# Minibinder mutations against a Microbacteriaceae carrier domain-containing protein

The target was a carrier domain-containing protein from Microbacteriaceae, and the binder was an 89-residue minibinder.

Target sequence: MPWWPPSDGATDPTTGRRERPPTTGKEHMSPSEALERARALAAAVVPDDLTDVGGDEDLRDYGLDSVRVIGLLTAVRDAGGAIEYADVVGGTTLEILAAALASAHPAHQEGE

Starting binder: SRRRRRRYNRARIRLLRKVLKLVAKKVKKEIPDEDSEVGKLATKAFKLINDDNEDNDDEIDDTLWKIFAELEKEHREIFEEVIKEILAA

A model of the two together, with the target as the first chain:
Amino acid sequence: MPWWPPSDGATDPTTGRRERPPTTGKEHMSPSEALERARALAAAVVPDDLTDVGGDEDLRDYGLDSVRVIGLLTAVRDAGGAIEYADVVGGTTLEILAAALASAHPAHQEGE
Amino acid sequence: SRRRRRRYNRARIRLLRKVLKLVAKKVKKEIPDEDSEVGKLATKAFKLINDDNEDNDDEIDDTLWKIFAELEKEHREIFEEVIKEILAA
């Protein structure tokens, strides 16, 4: 008689096995995906077209200012990115935003 | 040489000056240490606001960036209150 698997999460003979819970995997966002996500978030905030803006260009040259950045950093944080105003006060680039997005923990955003 | 892109129309710089004034007033009221980093920035902010000189537009914006960074770092509750006031306006 096939006995595999016991179907009902009842305490089975493996009781006492205390496997560490698996850590939810990090989002697998490539550098180019992170850059394009950063561009999309910034485009919602600044008045200028960012289509051809290089990743190392200061977005203040494209209309970002100290008030608009409020919405931008909120959007990055909502996407799970860790970023602070000190990170961008010396210049705000798509590369900086992308780095914050690439290290994001999507489970945090979803509540998983 | 290539002319820098315009960053601020007249309405935008008036908004930035208004926000800087609001934030600097709150800093002076609630963080009275004039020698702290944010206290020094607030003093600079009032000098910039009182000097009606277009050449200061970039420095007005930059000073506000720095105040936000310092408030978020060292005075989080005041920072949150200020952001809420700005967004409600």

The target's largely helical site combined a polar patch (Arg60, Asp61, Asp65, Ser66, Arg68) with a hydrophobic surface (Val67, Val69, Ile70, Tyr85, Val88, Val89) bordered by Arg77. All structures and binding effects were computed, not measured, and may be mistaken.

Each mutant was made from the current lead, initially the starting binder. Residues belong to the binder unless identified as the target's.

## 1. Positions 16, 72 and 79

The mutant had methionine in place of Leu16, tyrosine in place of Glu72 and methionine in place of Phe79. Leu16, in helix 1, had touched target Asp65 and Val67. Glu72, in helix 3, had salt-bridged target Arg77 and hydrogen-bonded the backbone of target Tyr85, a residue that helix 4's Phe79 also touched.

Relative to the current lead, this made a far poorer predicted binder. The pose shifted, Met16 kept only target Asp65, and positions 72 and 79 lost steady contact. Losing the grip around target Tyr85 probably contributed.

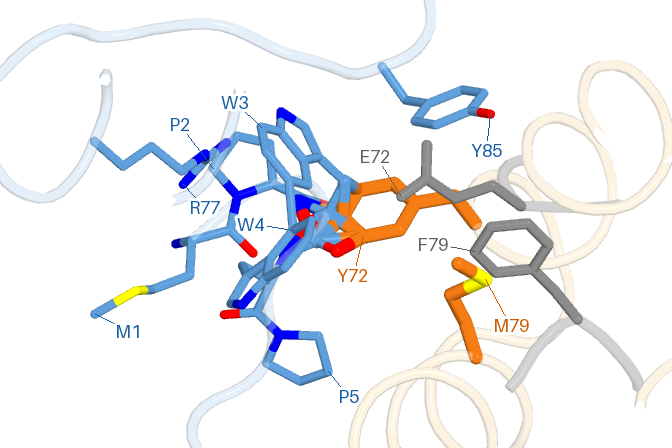
Tyrosine in place of Glu72 and methionine in place of Phe79 near target Arg77 and Tyr85, with old side chains gray, new ones orange and target residues blue. The close-ups each come from a single predicted structure, whose polar contacts are dashed; the discussion ignores those that don't recur across predictions.

## 2. Positions 3, 15 and 65

Proline went in place of Arg3, arginine in place of Leu15 and methionine in place of Trp65. Only Trp65, in helix 3, had made steady contacts, spanning target Arg60, Leu64, Asp65, Ser66 and nearby valines.

This mutant was predicted to bind more favorably and became the current lead. Met65 lay against target Ser66, Val69, Tyr85, Val88 and Val89, Arg15 grazed target Val67, and Pro3 stayed free. Flexible methionine may have fitted this hydrophobic patch better, though its effect was not isolated.

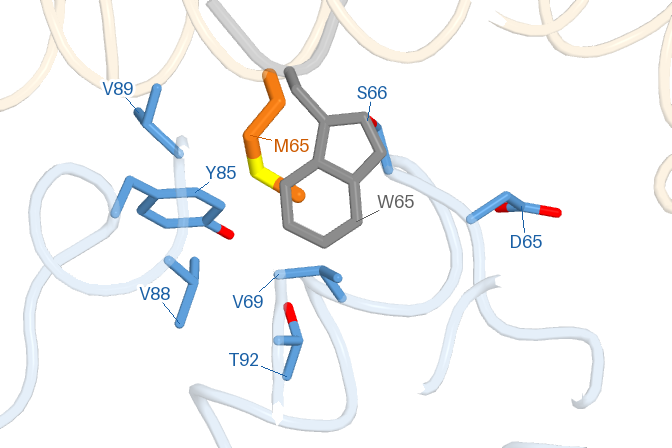
Methionine in place of Trp65, with target Ser66, Val69, Tyr85, Val88 and Val89.

## 3. Positions 16 and 19

Helix 1 received arginine in place of Leu16 and glycine in place of Val19, which had rested on target Asp65 and Val67, respectively.

The predicted effect on binding was strongly unfavorable. Arg16 gained a salt bridge to target Asp65, but Gly19 lost target Val67. The new charge pair apparently could not offset lost packing and glycine's tendency to loosen helices.

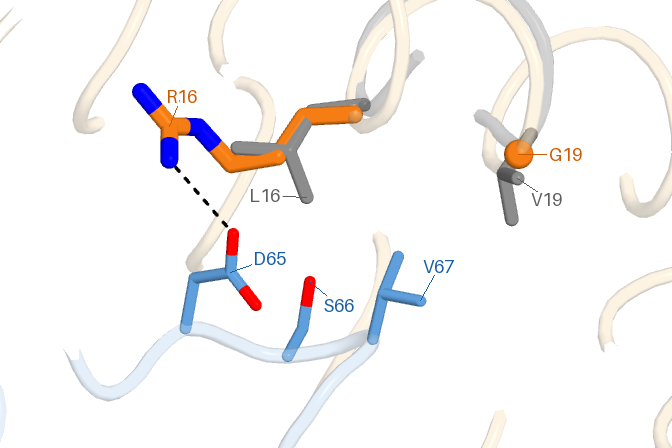
Arginine in place of Leu16 and glycine in place of Val19, with target Asp65 and Val67.

## 4. Positions 8, 69 and 86

This mutant carried tryptophan in place of Tyr8, isoleucine in place of Ala69 and leucine in place of Ile86. Tyr8 had brushed target Arg60 and Asp65, Ala69 had touched target Tyr85 and Ala86, and Ile86 had met target Ile70.

It was predicted to perform worse than the current lead. Trp8 lay on target Asp65, and Leu86 kept target Ile70. Ile69 reached target Val89 while Met65 and Lys66 lost it, suggesting crowding along helix 3.

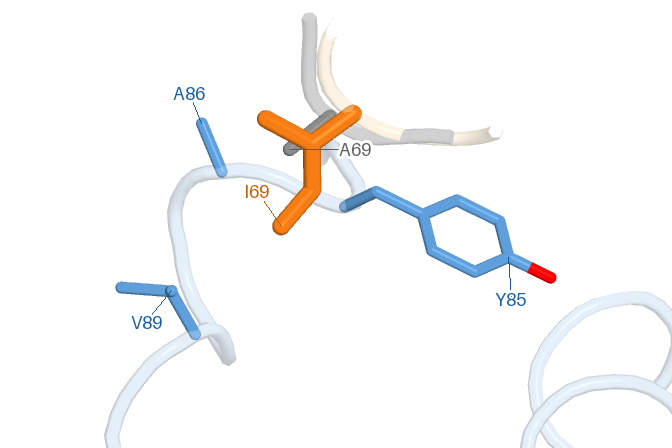
Isoleucine in place of Ala69, with target Tyr85, Ala86 and Val89.

## 5. Positions 12 and 65

Glutamine went in place of Arg12 and alanine in place of Met65. Arg12 had bonded to target Gly63 and Asp65 while lying near the like-charged target Arg68. Met65 had covered the hydrophobic patch.

The mutations made a roughly equivalent predicted binder, and the lead stayed. Gln12 hydrogen-bonded target Gly63 and Asp65, while Ala65 touched only target Tyr85. Relief from repulsion may have balanced the lost packing.

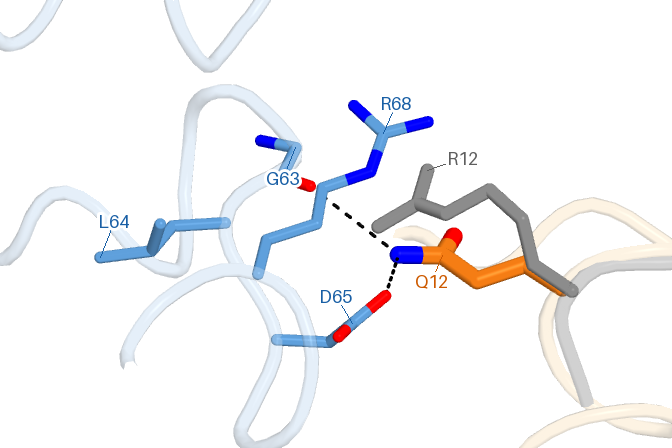
Glutamine in place of Arg12, with target Gly63, Asp65 and Arg68.

## 6. Positions 72 and 86

The mutations were asparagine in place of Glu72, the partner of target Arg77, and valine in place of Ile86, the partner of target Ile70.

The mutant was predicted to bind about as favorably as the current lead and was not kept. Asn72 hydrogen-bonded target Glu84 and the backbone of target Tyr85 and Ala86, plausibly compensating for the salt bridge. The shorter Val86 only skimmed target Val67 and Ile70.

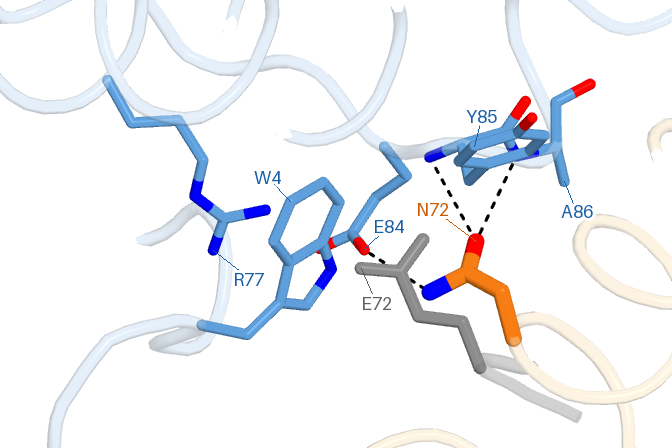
Asparagine in place of Glu72, with target Arg77, Glu84, Tyr85 and Ala86.

## 7. Positions 19, 64 and 83

Glutamine stood in place of Val19, isoleucine in place of Leu64 and tyrosine in place of Ile83. The originals had touched target Val67, Ser66 and Ile70, respectively.

The computed effect was strongly unfavorable. All three kept their partners, although Asp61's backbone lost a hydrogen bond to target Ser66. The contacts explained little, but polar groups may have suited the hydrophobic target Val67 and Ile70 poorly.

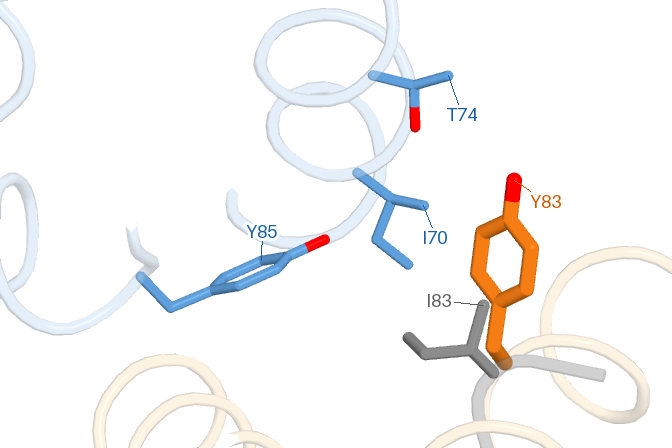
Tyrosine in place of Ile83, with target Ile70, Thr74 and Tyr85.

## 8. Positions 7 and 12

The mutant had proline in place of Arg7 and glutamate in place of Arg12. These arginines had salt-bridged target Asp61 and Asp65, respectively, while sitting near target Arg60 and Arg68.

It was predicted to perform better and became the current lead. Glu12 paired with target Arg68, Pro7 made no steady contact, and Arg2 gained a salt bridge to target Asp58. Exchanging repulsion for attraction probably helped, though neither mutation was tested alone.

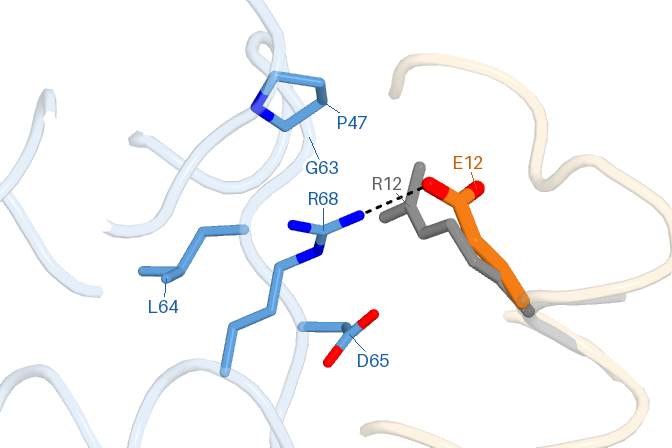
Glutamate in place of Arg12, with target Asp65 and Arg68.

## 9. Positions 4 and 65

Lysine went in place of Arg4, which had grazed target Asp61, and phenylalanine in place of Met65, which had touched target Ser66, Val69, Val88 and Val89.

This made a far poorer predicted binder than the current lead. Lys4 stayed peripheral, and Phe65 kept methionine's partners and added target Tyr85. The contacts did not explain the drop, though a rigid ring may have fitted awkwardly.

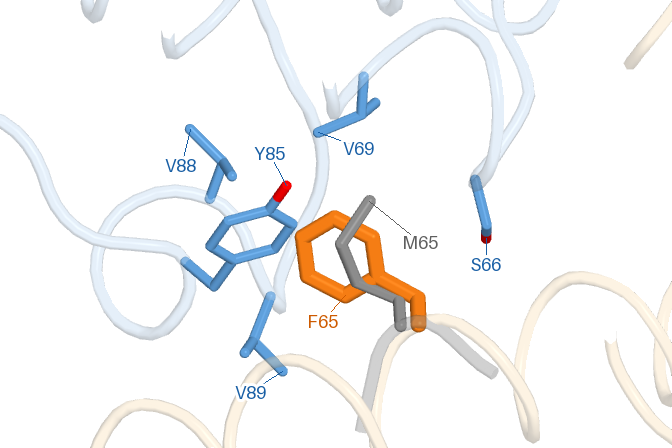
Phenylalanine in place of Met65, with target Val69, Tyr85, Val88 and Val89.

## 10. Positions 61, 69 and 72

Helix 3 took tyrosine in place of Asp61, glutamate in place of Ala69 and leucine in place of Glu72. Asp61 had hydrogen-bonded target Ser66, Ala69 had touched target Tyr85 and Ala86, and Glu72 had held target Arg77 and Tyr85.

The mutant was predicted to bind far less favorably than the current lead. It could not be placed reliably, so its contacts were unknown. Removing both polar anchors was a plausible cause.

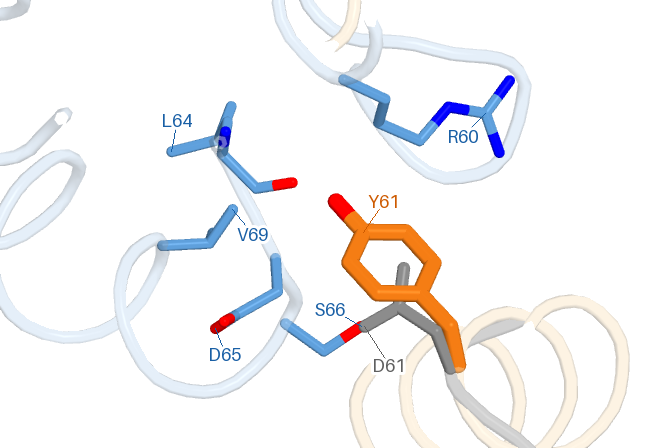
Tyrosine in place of Asp61, overlaid on the current lead's pose, with target Arg60, Asp65 and Ser66.

## 11. Positions 5 and 65

Serine went in place of Arg5, a loop residue contacting target Arg60 and Asp61, and isoleucine in place of Met65 on the hydrophobic patch.

The predicted effect was essentially null, and the lead stayed. Ser5 hydrogen-bonded target Asp61. Ile65 touched the same residues as Phe65 had, suggesting that side-chain shape mattered more here than added contact.

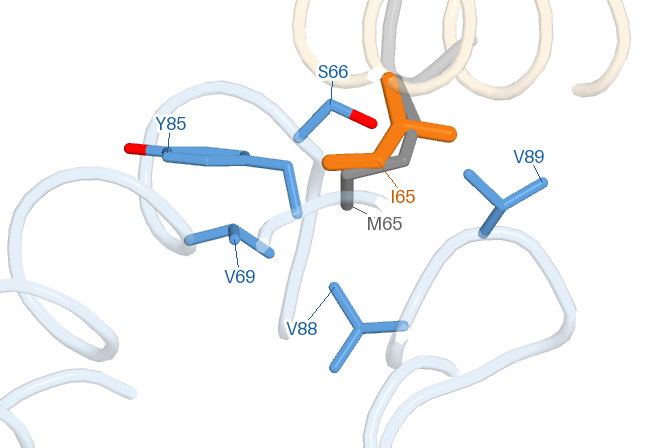
Isoleucine in place of Met65, with target Val69, Tyr85, Val88 and Val89.

## 12. Positions 61, 69 and 86

The mutant carried histidine in place of Asp61 and tyrosine in place of both Ala69 and Ile86. The originals had engaged target Ser66, Tyr85 and Ile70, respectively.

It was predicted to perform far worse than the current lead. His61 retained only part of the hydrogen bonding to target Ser66, Tyr69 kept alanine's partners, and Tyr86 lost steady contact. A weakened anchor and added bulk may both have contributed.

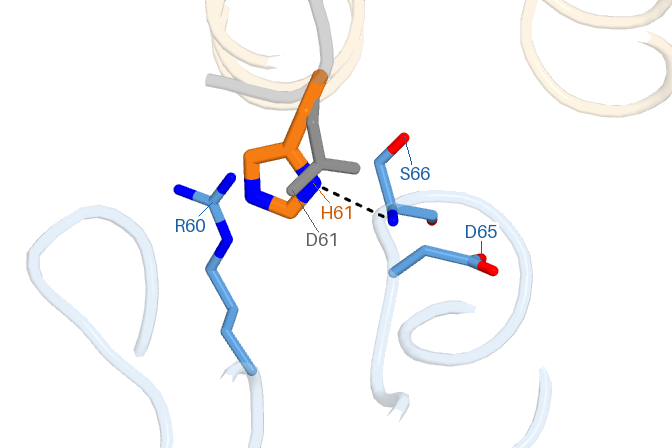
Histidine in place of Asp61, with target Arg60, Asp65 and Ser66.

## 13. Positions 3 and 65

Arginine in place of Pro3 and tryptophan in place of Met65 restored two starting residues. Pro3 had brushed target Asp61, and Met65 had lain on target Ser66 and nearby valines.

The result was a far poorer predicted binder than the current lead. Arg3 paired with target Glu57 and Trp65 spread onto target Arg60 and Asp65, but Arg6 lost target Asp61, Tyr62 and Gly63. Aromatic bulk or a rearranged loop could have been responsible.

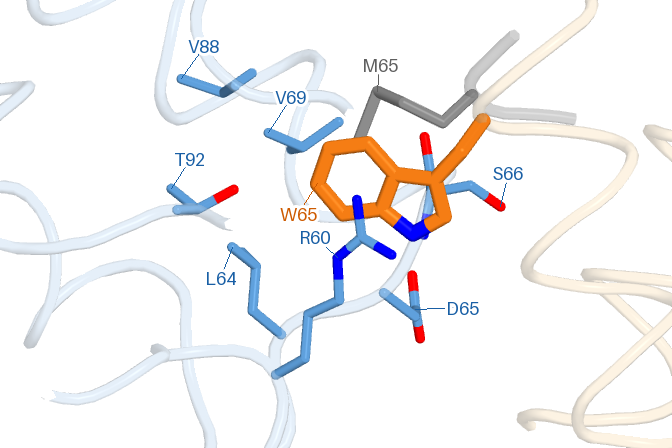
Tryptophan in place of Met65, with target Arg60, Asp65, Val69 and Val88.

## 14. Positions 2 and 69

Tryptophan went in place of Arg2, which had salt-bridged target Asp58 and Asp61, and phenylalanine in place of Ala69, which had touched target Tyr85 and Ala86.

The mutant was predicted to bind less favorably than the current lead. Trp2 merely grazed target Arg60, and Phe69 exchanged target Tyr85 for Val89. Lost charge pairing or crowding at position 69 might explain the decline.

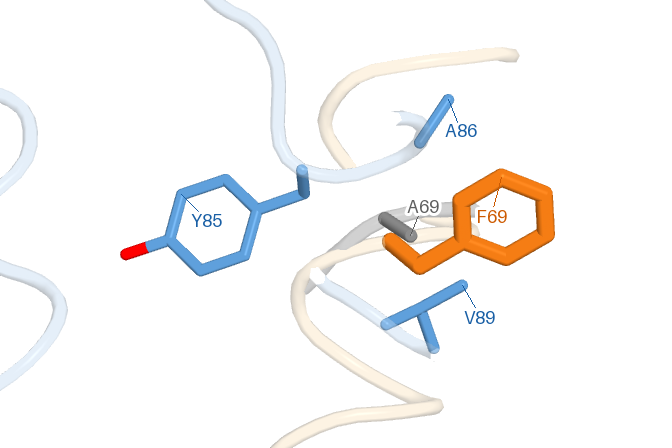
Phenylalanine in place of Ala69, with target Tyr85, Ala86 and Val89.

## 15. Positions 2, 5 and 66

The mutations were lysine in place of Arg2, asparagine in place of Arg5 and glutamate in place of Lys66. Between them, the arginines had contacted target Asp58, Arg60 and Asp61, while Lys66 had skimmed target Val89.

The computed effect was about null, and the lead stayed. Lys2 lost the salt bridges, Asn5 kept its backbone bond to target Asp61, and Glu66 remained marginal. Arg2's salt bridges therefore seemed dispensable.

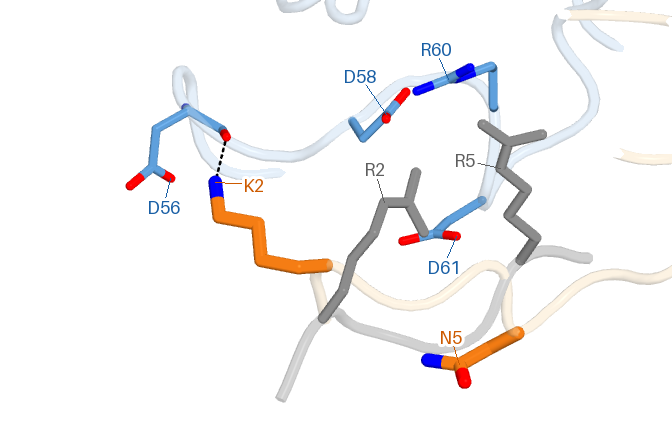
Asparagine in place of Arg5 and lysine in place of Arg2, with target Asp58, Arg60 and Asp61.

## 16. Positions 61 and 72

Glycine went in place of Asp61, which had hydrogen-bonded target Ser66, and leucine in place of Glu72, which had held target Arg77 and Tyr85.

The mutant was predicted to perform far worse than the current lead, and no reliable pose emerged. This echoed mutant 10 with Ala69 intact, suggesting that at least one of these polar residues helped seat helix 3.

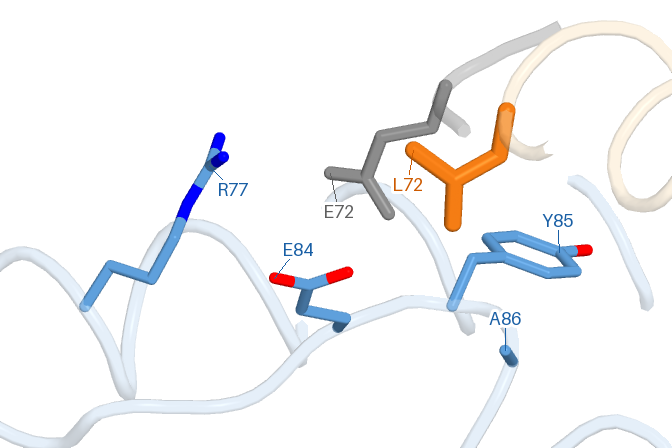
Leucine in place of Glu72, with target Arg77, Glu84 and Tyr85.

## What the predictions favored

The best design overall was mutant 8, carrying Pro3, Arg15 and Met65 from mutant 2, plus Pro7 and Glu12.

Final binder: SRPRRRPYNRAEIRRLRKVLKLVAKKVKKEIPDEDSEVGKLATKAFKLINDDNEDNDDEIDDTLMKIFAELEKEHREIFEEVIKEILAA

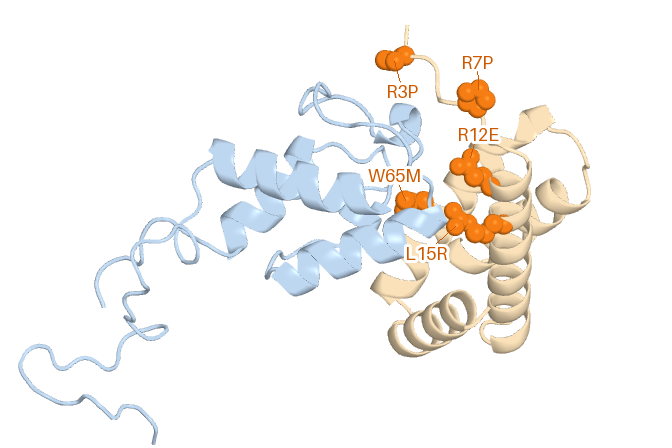
The final complex, with the target pale blue, the binder pale orange and side chains changed from the start as orange spheres.

Helix 3 carried the core of the modelled interface. The predictions favored Asp61 bonding to target Ser66, and a polar residue at 72, glutamate or asparagine, reaching the backbone of target Tyr85. Between them lay a nonaromatic hydrophobic residue at 65, a small alanine at 69, and the unvaried Phe68 against target Ile70 and Tyr85.

On the flanks, they favored aliphatic residues at 19, 83 and 86 against target Val67 and Ile70, with Phe79 retained on target Tyr85. Charges were complementary where Glu12 met target Arg68 and Arg15 met target Asp65, while loop positions 2 and 5 tolerated other polar residues.

The changes to avoid, all inferred from combined mutations, were aromatic rings at 65, larger residues at 69, glycine or glutamine at 19, and removing both polar anchors at 61 and 72.